An antibody Fv against the flagellar protein FliT

A glutamate sits on a helix of FliT, a flagellar protein from Paenibacillus, offering a negative charge among alanines and leucines. Both chains of our starting antibody Fv meet over it. The structures and binding effects described here are computed estimates, and would need confirming by experiment.

The target sequence is: MANPVSELLELTERMAEEAENATVEQVDRYMERRRQLFDVMERMDPAERLALLAGFPGQSFQQWESVIEQAMARFKEEAQDKLLRFRRAKQQRTGYDVSAMDTNSFFFDRKK

The starting Fv is: VH: EVQLQESGPGLVKPSQSLSLTCTVTGYSITTPAIWNWLRQLPGNKLEWMGYIFNGVSVNYNPSLKRRISITRDTSKNQFFLQLNSVTTEDTATYYCARLFVLNGEINYYWGQGTSVTVSS VL: DIQMTQTTSSLSASLGDRVTISCRASQDVSYRLNWYQQKPDGTVKLLIYYMPWLSSGVPSRFSGSGSGTDYSLTISNLDQDDIATYFCQQAFDGLRTFGGGTKLEIK

Predicted starting complex, target first:
């Protein structure tokens, strides 16, 4: 890649193209690299930054970021659906005793 | 096809002003680019001096800020360096250079340089 | 002020070699570091703009690495055309300080 702006564009387009099937690890790497690239540009000389941003495809970039954001929202919804299905399956195996439900077993790993 | 050519006096006396011209051919200096001056002091010591951008935005090395002025003349397709109150420590090869983006790629084209000696 | 140190002032290598030129900043410059090549005739070219991005037309056998205060330029498959002095430059503040240069010669 020739500069931080061109890398940001390629990174964002690629993540948007892959967003539907991306793993959490891929999204985490994207977010960290995105943060690093914005940090480089923020501390760049203003004239050099403006020169690199000449012809920046702002509408495409915004659309790519919107696709990525929507995929992140779906990850959250899928986790909630899995929790609901797990609770339903647990209830069927234990009969109708919902008071035996262990509220700590689902969320323990997320604290780490 | 863009060429940058530095020109000006090769010898300047201490306490006077150094004035250099960068003549640009094959391209208009009104096209967006960053127009730099740099110099190489004895001992391979390179130094960025400053730039002019969009004809009005200048940025100078803080070490030179009180002595330096960079301007342009679009009718002649030239930009200029003035360095005031020179001493023998300003003896160097002076370069003009254009920093620009073409097809998403960074380019930094330097002139051939012009030698300036500051001596009594 | 940020000091840029290239501790090796001269380096000899053979054609086809892989060489690494080091550059150290007196403080963290967060990848805001450029590399330049100056040929013996005085011609200067930008190699790397804001590490590790290669400038236009620079062959991929040139690469930059490092972070924080310690940076390197690597030239693989050394070619006769690579005889030059190589300078790093910090782009973190307005001084834009250059290193002292490393002269590469072919033995």
């Amino acid at each position: 890649m020739a500069n931080p702006v061109s890398e940001l564009l390629e990174l964002t387009e690629r993540m948007a193209e892959e967003a539907e099937n991306a793993t959490v690890e891929q999204v985490d790497r994207y977010m960290e690299r995105r943060r690093q690239l914005f940090d480089v540009m923020e501390r760049m000389d203003p004239a050099e930054r403006l020169a690199l941003l000449a012809g920046f495809p702002g509408q495409s970039f915004q659309q790519w970021e919107s696709v990525i954001e929507q995929a992140m929202a779906r990850f959250k919804e899928e986790a909630q659906d899995k929790l609901l299905r797990f609770r339903r399956a647990k209830q069927q195996r234990t009969g109708y005793d919902v008071s035996a439900m262990d509220t700590n077993s689902f969320f323990f790993d997320r604290k780490k | 096809e863009v060429q940058l050519q530095e020109s000006g006096p090769g010898l300047v006396k201490p306490s006077q002003s150094l004035s250099l011209t960068c003549t640009v051919t094959g391209y208009s200096i009104t096209t967006p680019a960053i127009w730099n001056w740099l110099r190489q002091l004895p001992g391979n010591k390179l130094e960025w001096m400053g730039y002019i951008f969009n004809g009005v935005s200048v940025n100078y090395n803080p070490s030179l800020k009180r002595r330096i002025s960079i301007t342009r003349d679009t009718s002649k397709n030239q930009f200029f360096l003035q360095l005031n109150s020179v001493t023998t420590e300003d003896t160097a090869t002076y370069y003009c250079a254009r920093l620009f983006v073409l097809n998403g790629e960074i380019n930094y084209y330097w002139g051939q340089g012009t030698s300036v000696t500051v001596s009594s | 002020d940020i000091q840029m140190t290239q501790t090796t002032s001269s380096l000899s290598a053979s054609l086809g070699d892989r060489v690494t030129i080091s550059c150290r900043a007196s403080q963290d410059v967060s990848y805001r570091l450029n590399w330049y090549q100056q040929k013996p005739d005085g011609t200067v070219k930008l190699l790397i703009y804001y590490m590790p991005w290669l400038s236009s037309g620079v062959p991929s056998r040139f690469s930059g690495s490092g972070s924080g205060t310690d940076y390197s330029l690597t030239i693989s498959n050394l070619d006769q055309d690579d005889i030059a002095t190589y300078f790093c430059q910090q782009a973190f503040d307005g001084l834009r300080t250059f290193g002292g240069g490393t002269k590469l010669e072919i033995k």

Numbering is sequential along each chain, with no antibody scheme, and our glutamate is target Glu48. Each design is built from, and compared with, the best so far, which we call the reference.

We begin with heavy-chain p.Tyr51Leu and p.Val101Ile plus light-chain p.Tyr49Trp, a design that scores below the reference. Originally, the two tyrosines hydrogen-bond to target Asp45 and Glu48 respectively, and the valine rests against target Ala51 and Leu52. Losing the hydroxyls may matter, but the new complex is too uncertain to tell.

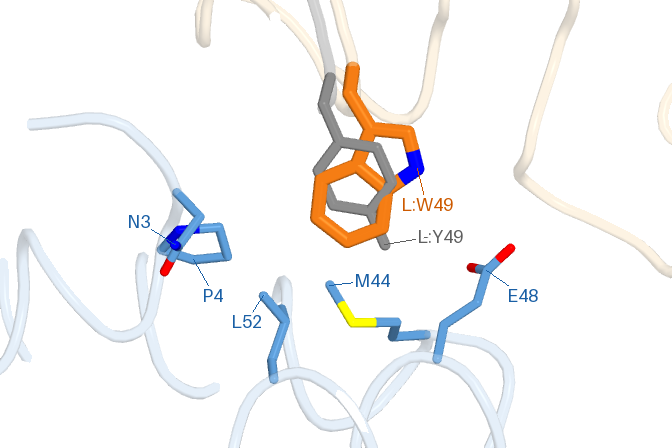
Light-chain p.Tyr49Trp is shown near target Glu48 and Leu52, with the old side chain gray, the new one orange and target residues blue. Only one of the repeated predictions is pictured each time, with dashes for its possible hydrogen bonds; the description keeps to bonds found in a majority of the models.

Heavy-chain p.Ile34Met is expected to reduce affinity. The isoleucine lies against target Ala47 and Glu48. A longer, more flexible methionine may fit less well, though no reliable binding geometry emerges.

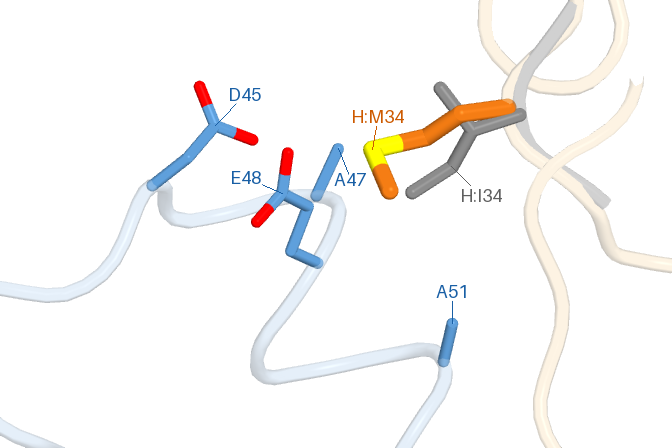
Heavy-chain p.Ile34Met is overlaid on the earlier pose beside target Ala47 and Glu48.

Next, light-chain p.Arg32Leu, p.Tyr49Arg and p.Tyr50Lys together score below the reference. The arginine lies beside target Arg43, while the tyrosines reach target Glu48, Val40 and Met44. Charged side chains may be poor substitutes for those rings, but the new contacts cannot be assigned.

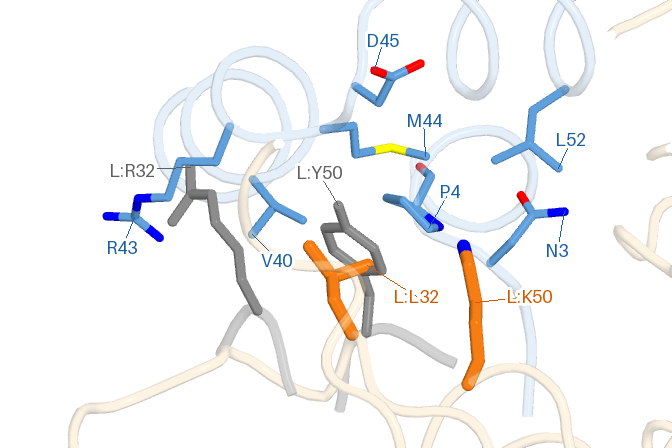
Light-chain p.Arg32Leu and p.Tyr50Lys appear with target Val40, Arg43 and Met44.

Combining heavy-chain p.Phe53Val with light-chain p.Tyr50Trp and p.Trp53Met is expected to reduce affinity. In the reference, the phenylalanine covers target Ala47 and Leu50, the tyrosine covers Val40 and Met44, and the tryptophan spreads across FliT's N-terminus. This design cannot be placed with confidence, so the cause stays open.

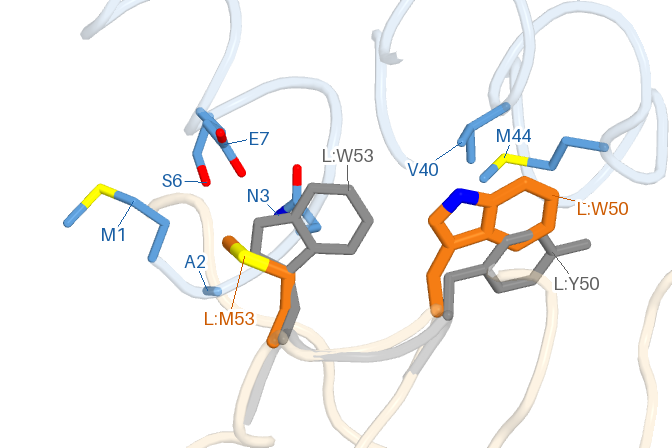
Light-chain p.Trp53Met and p.Tyr50Trp are overlaid on the earlier pose near target Asn3, Glu7, Val40 and Met44.

Now take light-chain p.Arg32Leu alone, which is expected to enhance affinity. The arginine hydrogen-bonds to the backbone of target Asp39, but holds its positive charge close to target Arg43. Leucine instead nestles against target Val40 and Arg43, and light-chain Tyr50 gains a hydrogen bond to Glu48. Nonpolar contact in place of repulsion plausibly outweighs the lost bond. This becomes the reference.

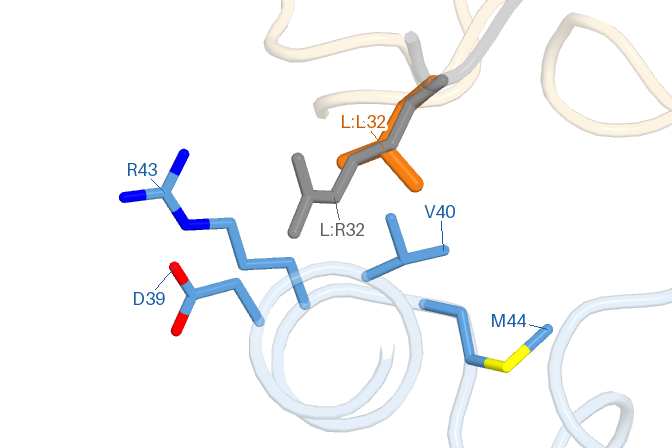
Light-chain p.Arg32Leu is drawn with target Asp39, Val40 and Arg43.

With heavy-chain p.Asn59Ser, predicted affinity is about unchanged. Asparagine hydrogen-bonds to target Asp45, whereas the shorter serine only grazes it, suggesting that this bond contributes little. We keep asparagine.

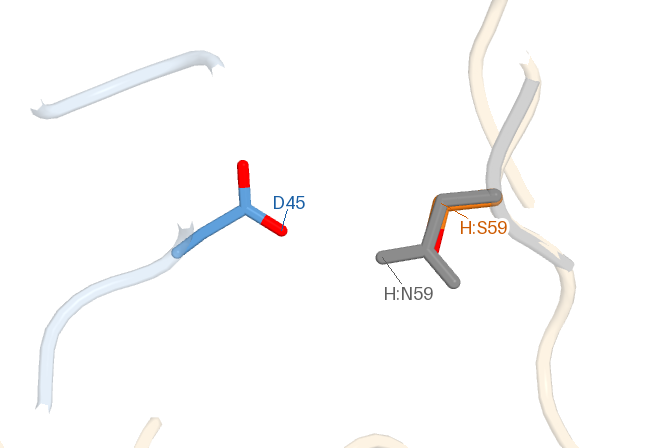
Heavy-chain p.Asn59Ser is shown beside target Asp45.

Light-chain p.Trp53Phe scores above the reference. The smaller ring still covers target Met1 through Pro4 and Glu7, but gives up the hydrogen bond to Glu7 and contact with Leu37. Light-chain Tyr49 also loses touch with target Met44. These losses do not explain the improvement. Phenylalanine is carried forward.

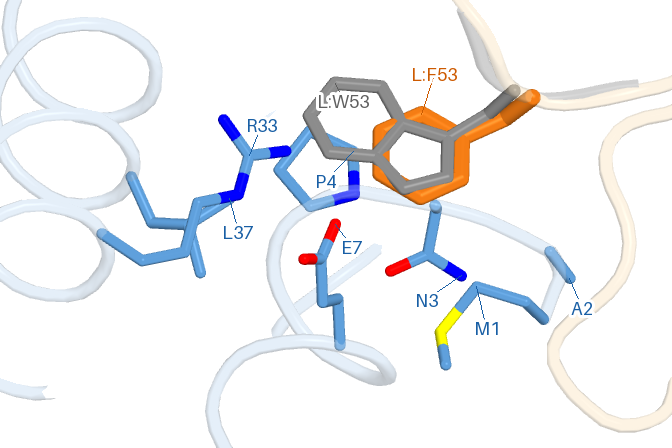
Light-chain p.Trp53Phe appears with target Met1 through Pro4, Glu7 and Leu37.

Light-chain p.Phe92Glu scores about level with the reference and is not kept. Phenylalanine leans on target Arg43. You might expect glutamate to form a salt bridge there, but it hardly makes contact, and heavy-chain Glu105 also parts from target Ala2.

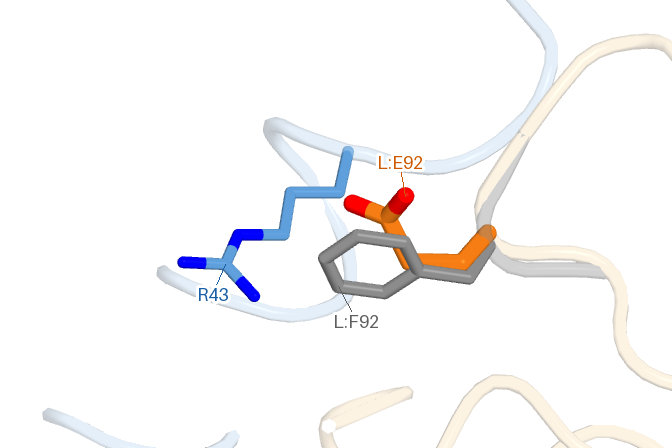
Light-chain p.Phe92Glu is drawn beside target Arg43.

Light-chain p.Arg96Tyr is expected to reduce affinity sharply. Arginine forms salt bridges with target Asp45 and Glu48, while tyrosine offers only a hydrogen bond to Asp45. The Fv shifts, separating heavy-chain Glu105 from target Ala2 and light-chain Tyr50 from target Val40. The likely cost is leaving the acidic pair without a positive partner.

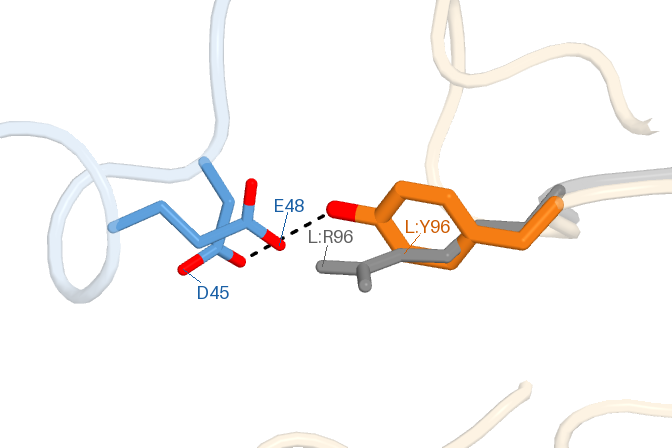
Light-chain p.Arg96Tyr is shown with target Asp45 and Glu48.

The design with light-chain p.Leu32Gln, p.Tyr50Phe and p.Phe92Tyr scores far below the reference. The new glutamine and tyrosine hydrogen-bond to target Arg43, the glutamine through that residue's backbone. However, leucine's contact with target Met44 disappears, and Glu48 loses both the hydroxyl of light-chain Tyr50 and contact with heavy-chain Leu99. Those losses may outweigh the new bonds, though we cannot single out a replacement.

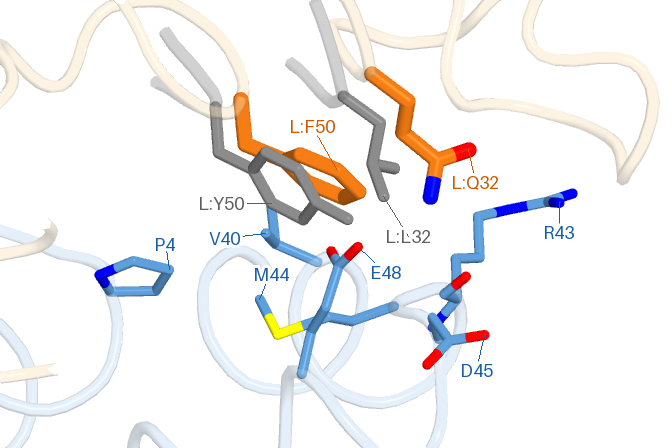
Light-chain p.Tyr50Phe and p.Leu32Gln appear with target Arg43, Met44 and Glu48.

Heavy-chain p.Phe53Val with light-chain p.Leu32Gly and p.Phe53Trp leaves expected affinity much the same. Valine loses most of the ring's contact with target Ala47 and Leu50, glycine lets go of target Arg43 and Met44, and light-chain Tyr50 no longer bonds to Glu48. Tryptophan may compensate, reaching target Leu37 and hydrogen-bonding to Glu7 and the Asn3 backbone. The reference stands.

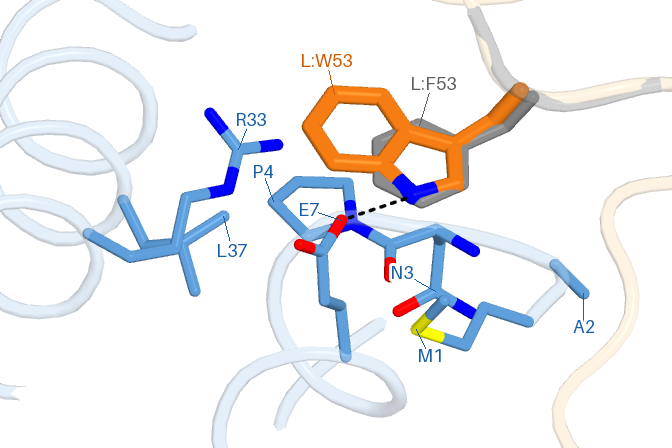
Light-chain p.Phe53Trp is drawn with target Asn3, Glu7 and Leu37.

For heavy-chain p.Val101Arg, the prediction is reduced affinity. Valine sits against target Ala51 and Leu52. Arginine keeps the Leu52 contact and bonds to the backbone of target Ala54, but leaves Ala51. A compact nonpolar side chain seems better suited to this greasy patch.

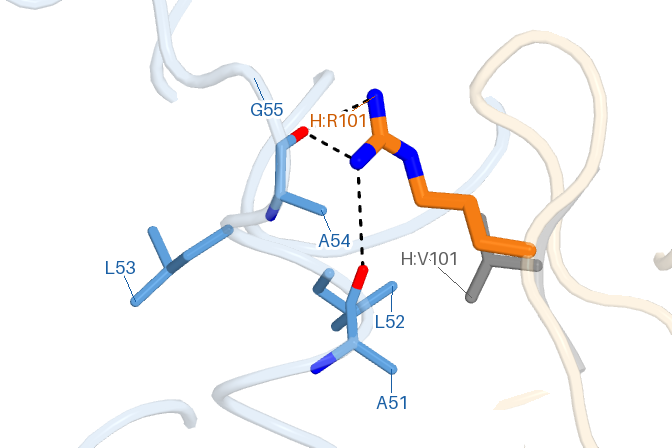
Heavy-chain p.Val101Arg is shown near target Ala51, Leu52 and Ala54.

Together, heavy-chain p.Gly104Ala and light-chain p.Tyr49Phe and p.Phe53Met score far below the reference. Alanine loses glycine's backbone hydrogen bond to target Asn3, the new phenylalanine touches Glu48 without tyrosine's hydrogen bond, and methionine no longer covers target Met1 or Glu7. The Fv also moves, and any of these changes could contribute.

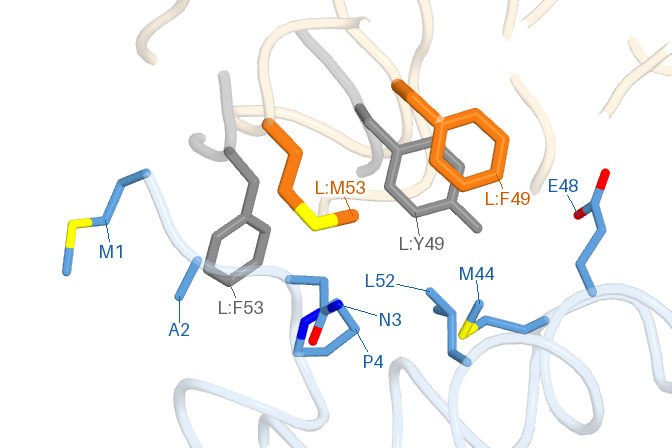
Light-chain p.Phe53Met and p.Tyr49Phe appear with target Met1 through Pro4 and Glu48.

Light-chain p.Ser30Pro, p.Tyr49Trp and p.Tyr50Met are jointly expected to reduce affinity. Proline, like serine, only skims the target. Tryptophan touches Glu48, and methionine keeps target Met44 while losing Val40. Neither preserves the tyrosine hydrogen bonds to Glu48, which may account for the decline.

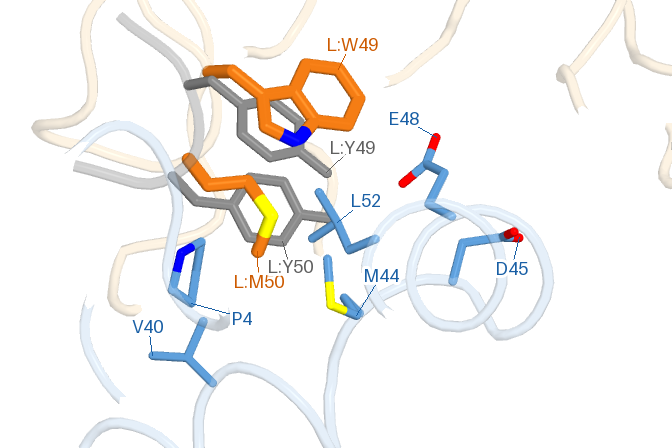
Light-chain p.Tyr50Met and p.Tyr49Trp are drawn with target Val40, Met44 and Glu48.

Heavy-chain p.Gly104Asn makes little predicted difference. The hydrogen bond to target Asn3 survives, presumably because it uses the binder's backbone and needs no particular side chain. Glycine stays.

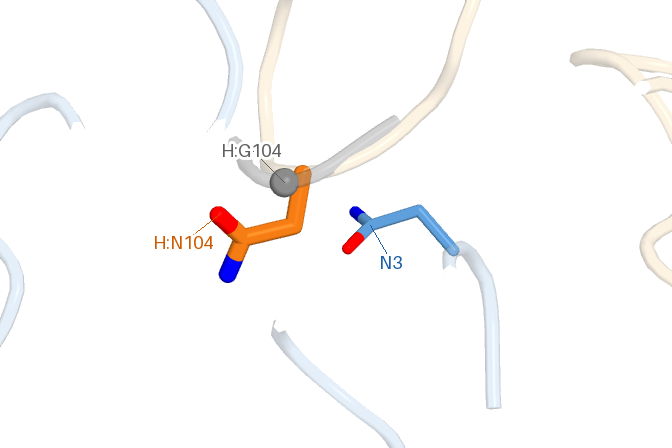
Heavy-chain p.Gly104Asn is shown beside target Asn3.

Light-chain p.Ser30Gly, p.Ala91Lys and p.Arg96Tyr together are expected to enhance affinity. Where alanine makes no lasting contact, lysine forms a salt bridge with Glu48. Tyrosine gives up arginine's salt bridges but lies against target Asp45 and hydrogen-bonds to it, while glycine remains peripheral. Light-chain Tyr49 gains contact with target Asn3 and light-chain Tyr50 bonds to the Asp45 backbone, though heavy-chain Glu105 leaves target Ala2. Recall how poorly the same tyrosine fares alone. Lysine plausibly supplies the missing charge, although no design isolates it. All three replacements enter the reference.

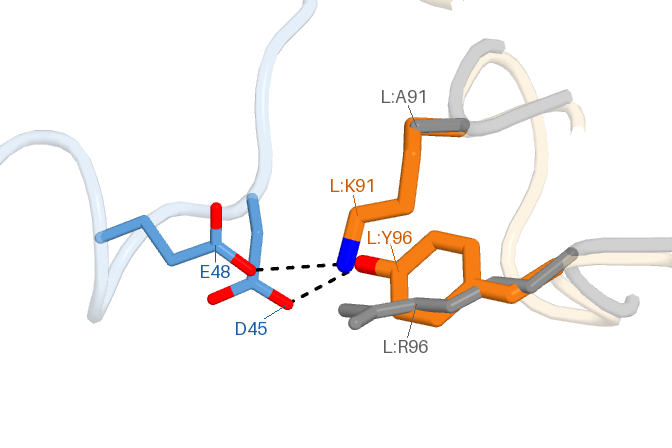
Light-chain p.Arg96Tyr and p.Ala91Lys appear with target Asp45 and Glu48.

Light-chain p.Leu32Asp scores below the reference. Leucine rests on target Arg43 and Met44, whereas aspartate pairs with target Arg34 in a different binding arrangement. The new salt bridge apparently does not make up for disturbing the original fit.

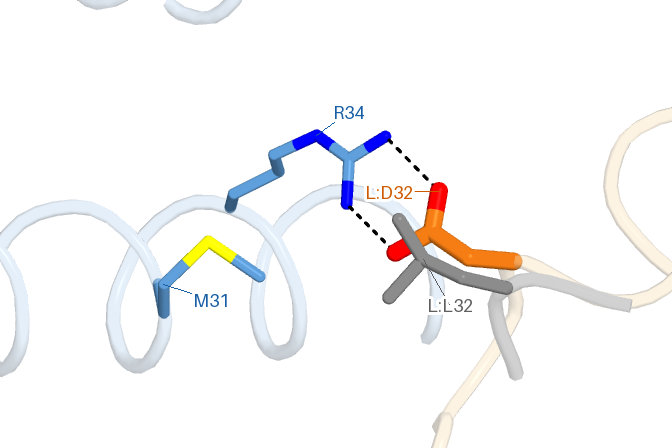
Light-chain p.Leu32Asp is shown near target Met31 and Arg34, with the old binder overlaid on the new pose.

The best design overall therefore carries light-chain p.Ser30Gly, p.Arg32Leu, p.Trp53Phe, p.Ala91Lys and p.Arg96Tyr, with the heavy chain unchanged. It scores far above the start, and its interface is predicted with moderate confidence.

Its sequence is: VH: EVQLQESGPGLVKPSQSLSLTCTVTGYSITTPAIWNWLRQLPGNKLEWMGYIFNGVSVNYNPSLKRRISITRDTSKNQFFLQLNSVTTEDTATYYCARLFVLNGEINYYWGQGTSVTVSS VL: DIQMTQTTSSLSASLGDRVTISCRASQDVGYLLNWYQQKPDGTVKLLIYYMPFLSSGVPSRFSGSGSGTDYSLTISNLDQDDIATYFCQQKFDGLYTFGGGTKLEIK

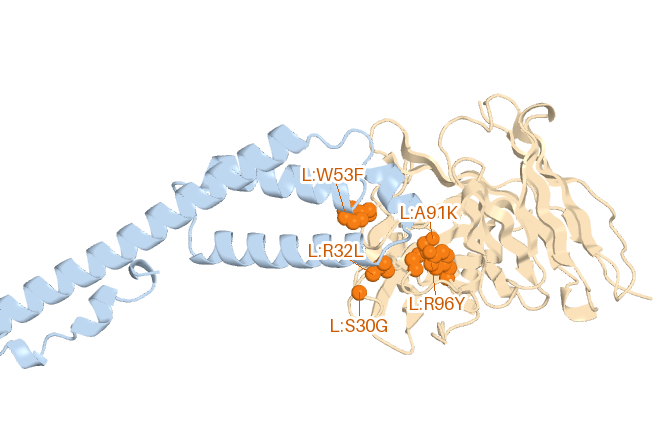
The whole final complex shows the target in pale blue and the binder in pale orange, with side chains that differ from the start as orange spheres.

So what does FliT want from a binder? The predictions favor a positive charge beside target Glu48, with hydrogen-bonding rings around it and Asp45. Here that means light-chain Lys91, Tyr49, Tyr50 and Tyr96, with heavy-chain Tyr51, although the support for these comes from combined replacements. They also favor nonpolar contacts nearby: light-chain Leu32 against target Arg43 and Met44, light-chain Phe53 across the target's N-terminus, and the branched heavy-chain Ile34 and Val101 along the target helix from Ala47 to Leu52.

They argue against arginine or aspartate at light-chain position 32, methionine at heavy-chain 34 and arginine at heavy-chain 101. They especially disfavor taking away the positive partner of Glu48 without supplying another.